# Minibinder substitutions against a Kyanoviridae S-adenosylmethionine decarboxylase

The target is the S-adenosylmethionine decarboxylase proenzyme from Kyanoviridae, or possibly one domain of it.

Target sequence: MGKHYLLDLYGCEFEVLDNLEFLLQLLVDSALLCGATILNKCYHKFEPQGVTIILLLAESHISIHTVPEKGEAYVDVYTCSIVDPEISCLKIIDEIKPSRHNLRLFDR

Starting binder sequence: NEEEEKEKIVEETMKKIDKILAEVKYKSEKEISEKILKIVLKLAKKNKSKVRSEEQIRALVDFFVHLAKKGFVETVARLFRRQVRVIVFYN

Computed backbone of the complex, before any changes:
Amino acid sequence: MGKHYLLDLYGCEFEVLDNLEFLLQLLVDSALLCGATILNKCYHKFEPQGVTIILLLAESHISIHTVPEKGEAYVDVYTCSIVDPEISCLKIIDEIKPSRHNLRLFDR
Amino acid sequence: NEEEEKEKIVEETMKKIDKILAEVKYKSEKEISEKILKIVLKLAKKNKSKVRSEEQIRALVDFFVHLAKKGFVETVARLFRRQVRVIVFYN
Repeated sequence: MGKHYLLDLYGCEFEVLDNLEFLLQLLVDSALLCGATILNKCYHKFEPQGVTIILLLAESHISIHTVPEKGEAYVDVYTCSIVDPEISCLKIIDEIKPSRHNLRLFDR
Repeated sequence: NEEEEKEKIVEETMKKIDKILAEVKYKSEKEISEKILKIVLKLAKKNKSKVRSEEQIRALVDFFVHLAKKGFVETVARLFRRQVRVIVFYN
């Protein structure tokens, strides 16, 4: 059984949400902080704007989808065991600096 | 028994960490991080932890101290307790 965190970010800077390199490094750092092992990375930079990243983790995944023109981003963190997804969510909030966020936790 | 001994180790460790966190608004992040890192690395070595590397522990301590400096001391203490428990109970 795992824990599924849904993190919605609002009021983000366009340039932050449109920066694939920054967001990819941020998700990698967030996964390592929470104790996850990264197995694979899949990502795409959209035209004219937008980034989607999915990290496959040993026991889970972490993903982000951005809508830079709206200042919005949507993060999924699904983990189990000794991985601590709250740490990942806090890291992402700290680095993206949204004006507000919504964090929901679901036990599965 | 062994579980009671491990709980004592967790509480003793957190007592030290909480005292250091109380200094967070008077000392630099680097100074606070170095003090806490010494405690957590010693704990990890003593318990032969395989689930948290030295690199990960360093990154966690630096990040938690950063959050504590921003005013999230209670959140950080709770997060440290969880990591200390992982080191003591899961090796």

All structures and changes in binding described here are a model's predictions, not measurements.

## The acidic patch and its nonpolar neighbours

Design 1 applies Q56->N + F64->Y + R82->L to the starting binder, the initial baseline, and predicted binding is greatly reduced. In the baseline, binder R82 on helix 4 forms salt bridges with target D84 and E86. On helix 3, F64 rests against target I87, and Q56 grazes target L32 through G35. The variant cannot be placed reliably. Leucine has no charge to offer the two acids, which is a plausible cause, but the three effects cannot be separated.

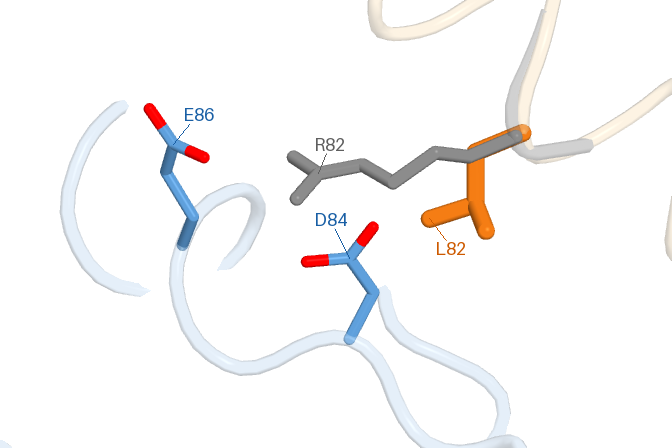
R82->L laid onto the baseline pose near target D84 and E86, with the old side chain gray, the new one orange and target residues blue. The close-ups each come from a single predicted structure, whose polar contacts are dashed; only those that persist from model to model count as bonds in the text.

Design 2, V51->I + L67->H + R82->H, is also far less likely to bind, by the model. Binder V51 sits in a loop against target I82, while L67 on helix 3 lies just within reach of target L90 and D94. No dependable pose emerges. Histidine is shorter than arginine and mostly neutral, so it may serve the acidic pair poorly, though the other two substitutions could contribute.

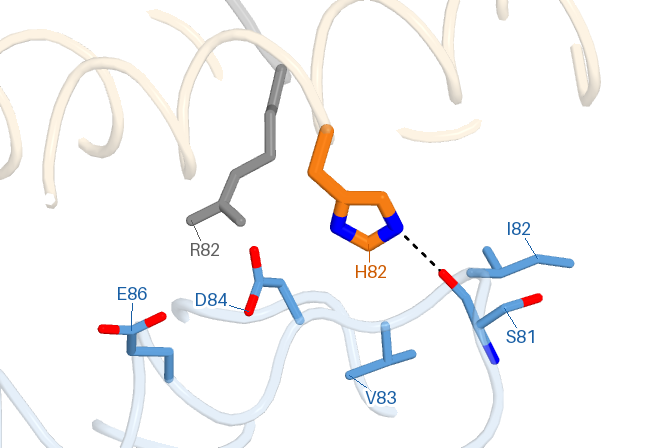
R82->H with target residues S81 through D84 and E86.

With R78->M alone, design 3 has weaker predicted binding. Binder R78, one helical turn from R82, forms a second salt bridge to target E86. Methionine keeps much of the length but none of the charge, and the pose becomes uncertain, suggesting that the charge matters here.

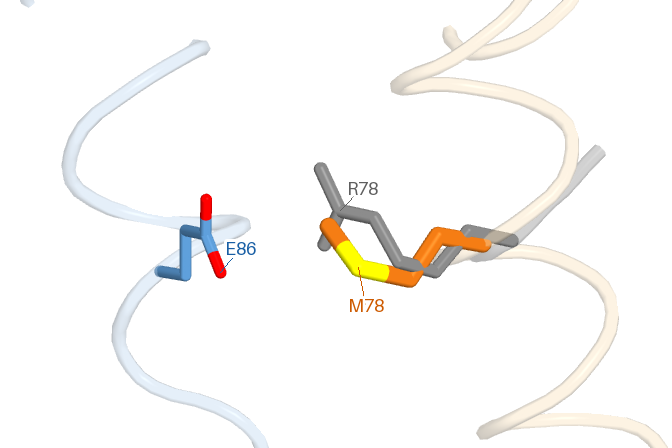
R78->M beside target E86.

In design 4, R52->M + L60->H + R82->N is expected to hurt badly. In the baseline, binder loop residue R52 hydrogen-bonds to the backbone of target I82, and L60 on helix 3 nestles against target L33 and I87. The model finds no clear placement for the variant. A polar ring between two greasy side chains and the lost charge at binder position 82 are both reasonable suspects.

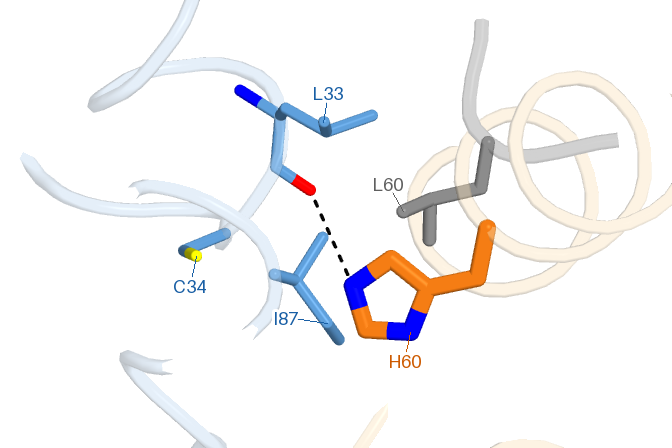
L60->H with target L33, C34 and I87.

## The rim and centre of the contact

Design 5 combines R52->V + Q56->M + T75->V and leaves predicted binding essentially unchanged. Binder V52 gives up the backbone hydrogen bond, and V75 on helix 4 loses threonine's faint contact with target L90. Meanwhile, M56 lies against target L33, C34, G35 and V83, where glutamine made only glancing contacts. Binder A59 also gains packing with target L32, and binder R82 with target D84. Gains and losses may cancel, or these positions may simply be tolerant. The starting binder remains the baseline.

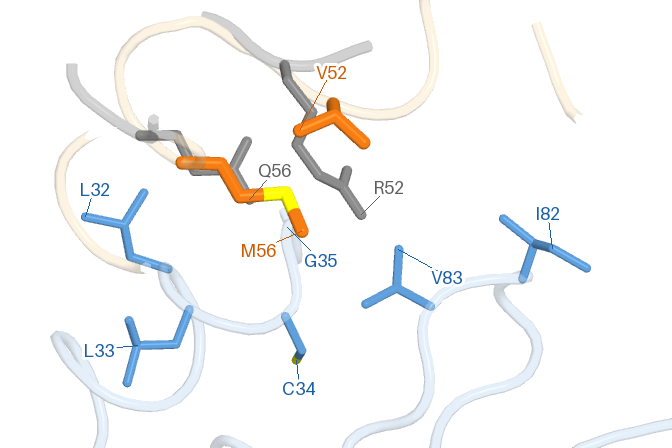
Q56->M and R52->V with target L32 through G35, I82 and V83.

Predicted binding is reduced in design 6, which carries only Q83->P. Binder Q83 makes just a marginal contact with target D84 and I87, yet the variant has no reliable pose. Proline lacks a backbone amide hydrogen and tends to kink helices, so it probably disturbs helix 4 right beside R82.

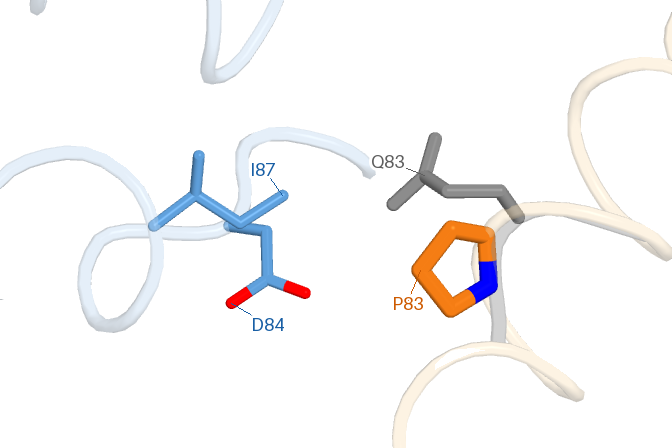
Q83->P overlaid on the baseline pose near target D84 and I87.

Design 7 makes the single substitution F63->D, and predicted binding is much weaker. Binder F63 on helix 3 has an unusually broad footprint, covering target L33, I87, L90, K91 and D94. With aspartate, the model cannot settle on a complex. The likely reason is that a small acid leaves the nonpolar surface uncovered and brings a like charge near target D94.

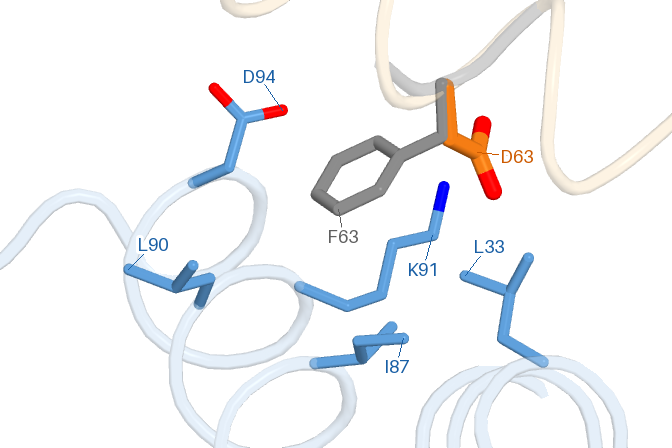
F63->D overlaid on the baseline pose among target L33, I87, L90, K91 and D94.

Q56->M + A59->L + T75->M makes design 8 much less likely to bind, by the model. All three original binder residues touch the target lightly: Q56 at L32 through G35, A59 at L33 and T75 at L90. The variant yields no trustworthy pose. Since M56 is tolerated in design 5, crowding by the larger side chain at binder position 59 or 75 seems the better explanation.

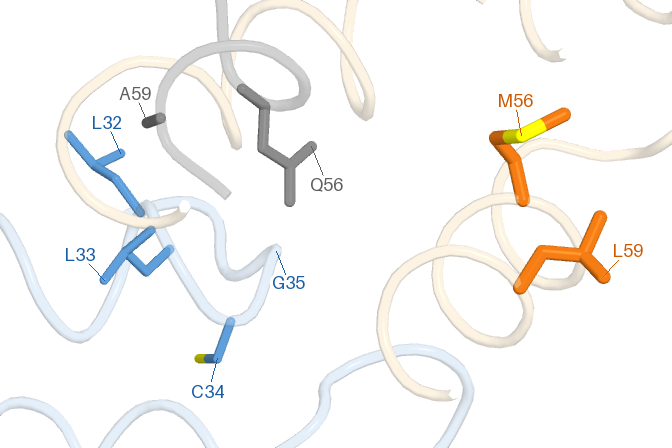
Q56->M and A59->L overlaid on the baseline pose beside target L32 through G35.

## Binder helices 3 and 4

Design 9, H66->P + L67->N + R82->Q, has reduced predicted binding. Binder H66 on helix 3 normally hydrogen-bonds to target D94, with L67 close to target L90. The variant's placement is uncertain. It puts proline in a helix, makes a leucine polar and removes the charge facing target D84 and E86, and any of these could be responsible.

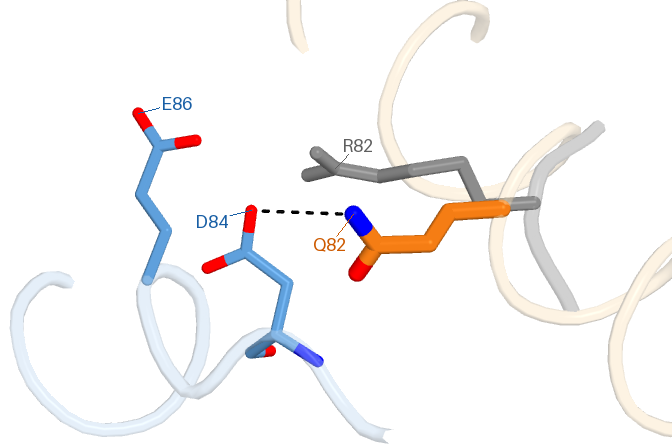
R82->Q beside target D84 and E86.

Design 10 carries R82->K alone, and predicted binding is greatly improved. Where arginine bridges both target acids, lysine pairs with E86 only. Binder R52 also moves its hydrogen bond from the backbone of target I82 to that of target C34. Lysine retains the positive charge in a smaller head group, which may let the binder seat more comfortably, although the contacts do not explain so large a gain. This becomes the baseline, and K82 is carried forward.

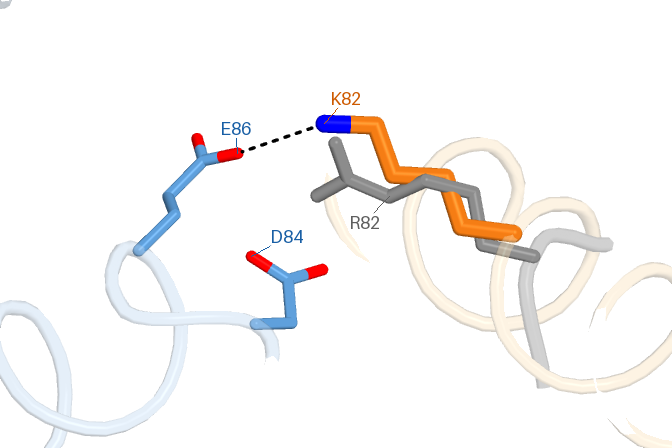
R82->K beside target D84 and E86.

For design 11, Q56->F + F63->Y + F64->L, predicted binding is far weaker than the new baseline's. Binder position 56 shifts its packing from target L32 to L33, C34 and G35. Binder Y63 keeps target L33, I87 and K91 and hydrogen-bonds to D94, but no longer covers L90. Binder L64 still meets target I87.

Elsewhere, binder R52 loses its bond to target C34, binder L60 leaves target I87, and binder H66 releases target D94. The new side chains appear to make their contacts at their neighbours' expense, though none can be singled out.

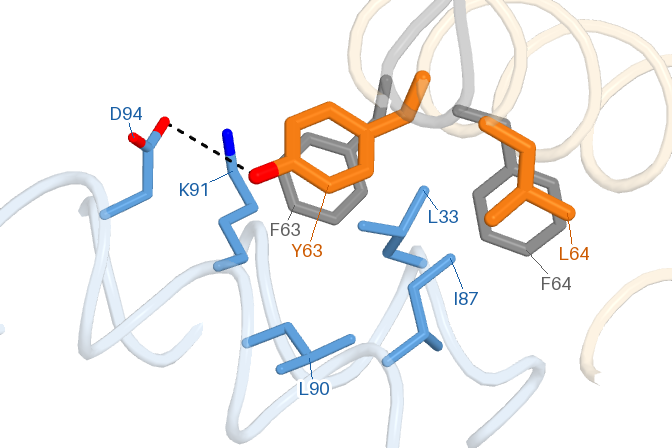
F63->Y and F64->L with target L33, I87, L90, K91 and D94.

## The target's I82 loop and adjoining helix

Y90->H, in design 12, leaves predicted binding about where it is. Binder Y90 on helix 4 leans on target I82, whereas the smaller histidine only brushes it. Close packing at this spot therefore seems dispensable. The baseline keeps Y90.

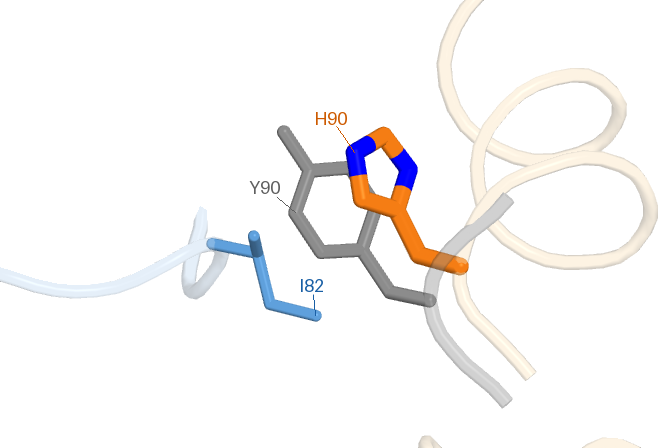
Y90->H beside target I82.

Design 13 combines L60->I + K82->M + Y90->K, which is expected to hurt substantially. In the baseline, these binder positions contact target I87, E86 and I82, respectively. The variant has no well-defined pose. Methionine cannot form lysine's salt bridge, which fits the other designs lacking a charge there, but the altered branching at position 60 or the new lysine at 90 may also count.

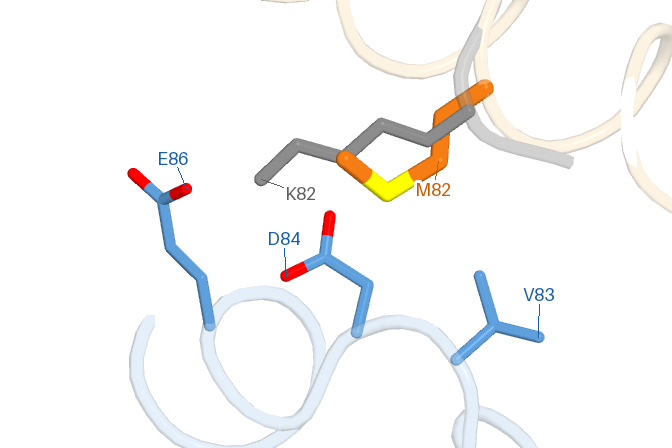
K82->M with target V83, D84 and E86.

Predicted binding falls sharply in design 14, F64->L + L67->V + Y90->K. Binder F64 and L67 sit against target I87 and L90 in the baseline, and neither smaller replacement holds a consistent contact. Binder K90 still lies against target I82. The pattern points to lost nonpolar packing along helix 3, without proving it.

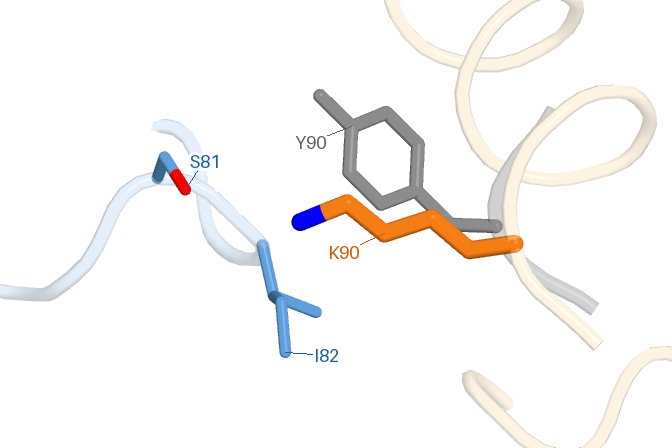
Y90->K with target S81 and I82.

Design 15, L60->H + R78->L + L79->E, is far less likely to bind, by the model. The substitutions replace the binder leucine on target I87 and the arginine paired with target E86. They also put an acid on helix 4 where L79 skims target D84, E86, I87 and L90. No reliable complex results. Trading a positive charge for a negative one beside the acidic patch is probably unfavorable, and H60 may add to the cost.

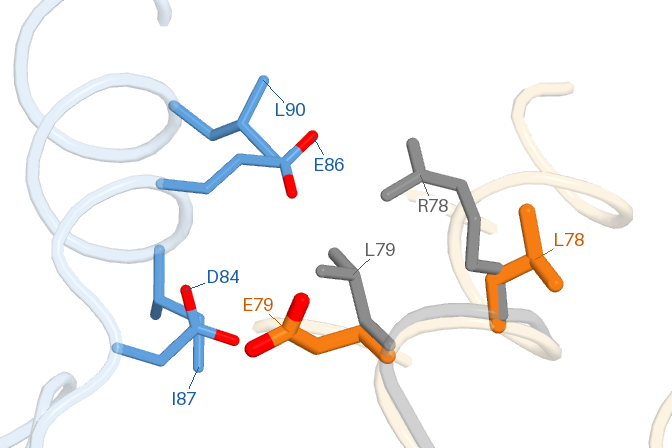
L79->E and R78->L overlaid on the baseline pose near target D84, E86, I87 and L90.

## Helix 3 and the binder's outer surface

With L67->D alone, design 16 has much weaker predicted binding. Binder L67 lies against target L90, not far from target D94, and the aspartate variant cannot be positioned with confidence. Lost hydrophobic contact and charge repulsion are both plausible. Histidine, asparagine and valine here also appear only in designs with reduced predicted binding, consistent with a need for a sizeable nonpolar side chain.

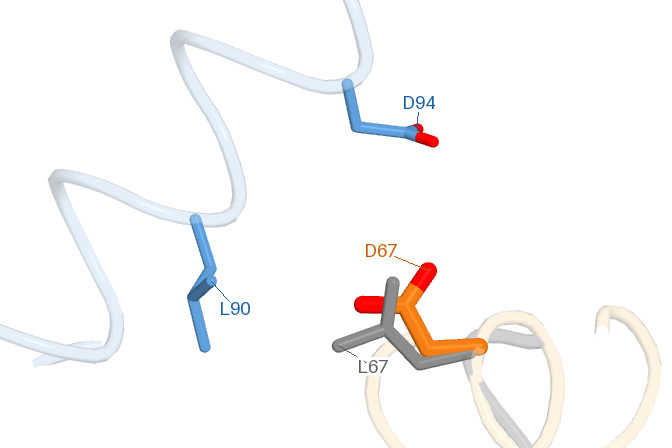
L67->D overlaid on the baseline pose near target L90 and D94.

In design 17, A59->G + F63->Y + K82->M greatly reduces predicted binding. Binder A59 lightly touches target L32 and L33, F63 covers the nonpolar centre, and K82 pairs with target E86. The variant's pose is unresolved. Glycine may loosen helix 3, tyrosine adds a hydroxyl to a close-fitting site, and methionine removes a charge, so the cause remains open.

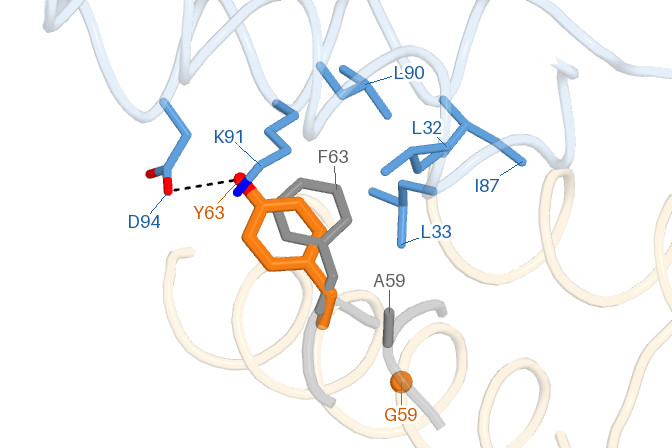
F63->Y and A59->G with target L32, L33, I87, L90, K91 and D94.

Design 18 isolates H66->P, and the substitution is expected to hurt considerably. The hydrogen bond from binder H66 to target D94 disappears, and proline makes no lasting contact in its place. Binder F63 also loses target D94, while binder R52 swings back from the backbone of target C34 to that of I82. These wider shifts suggest that distortion of helix 3 adds to the loss of the bond.

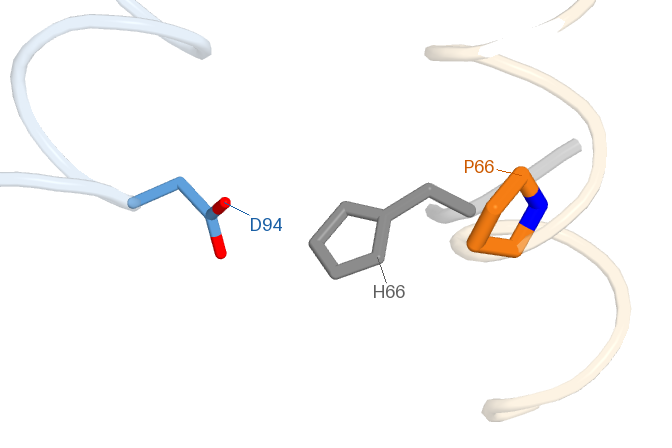
H66->P beside target D94.

Design 19 makes K25->Q + K45->R + K50->G, and predicted binding is improved. Binder positions 25 and 50 are in loops and 45 is on helix 2, and none contacts the target consistently before or after. The one contact lost is between binder F63 and target I87, so the interface does not explain the gain. An indirect effect, such as glycine easing the loop that carries binder V51 and R52, is possible but untested. All three substitutions join the baseline.

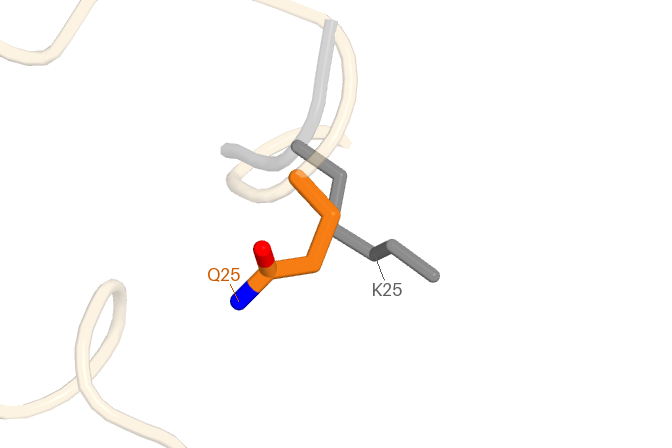
K25->Q, with no target residue close enough to be drawn.

## What the predictions favor

The best design overall is design 19, carrying K25->Q + K45->R + K50->G + R82->K. Its predicted binding is much stronger than the starting binder's, and its interface is modelled with confidence.

Final binder sequence: NEEEEKEKIVEETMKKIDKILAEVQYKSEKEISEKILKIVLKLARKNKSGVRSEEQIRALVDFFVHLAKKGFVETVARLFRKQVRVIVFYN

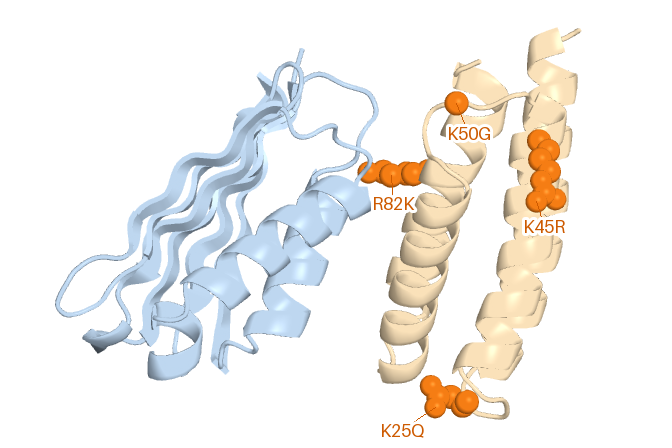
The whole final complex, with the target pale blue, the binder pale orange and side chains that differ from the start as orange spheres.

The predictions favor a nonpolar face on helix 3 covering target L33, I87 and L90. Binder L60 meets L33 and I87, F64 meets I87, L67 meets L90, and F63 spans L33, L90, K91 and D94. The evidence for hydrophobic side chains is most direct at binder positions 63 and 67.

Around that core, the target's acids favor positive or hydrogen-bonding partners. Binder R78 pairs with target E86, and binder H66 and K70 engage target D94, although K70 is never varied. At binder position 82, lysine is strongly preferred to arginine. It pairs with target E86 in design 10 and D84 in the final model, so the charge may matter more than the particular partner.

The rim looks more forgiving. Binder V51 and Y90 rest on target I82, and binder R52 bonds to the backbone of target L33 and C34, yet positions 52, 56, 75 and 90 each accept a substitution in a design with unchanged predicted binding.

The predictions argue against aspartate at binder positions 63 and 67, proline at 66 and 83, and loss of the positive charge at 78. On evidence from combined substitutions only, they also discourage uncharged residues at 82, histidine at 60, smaller side chains at 64 and 67, and extra bulk at 59 or 75.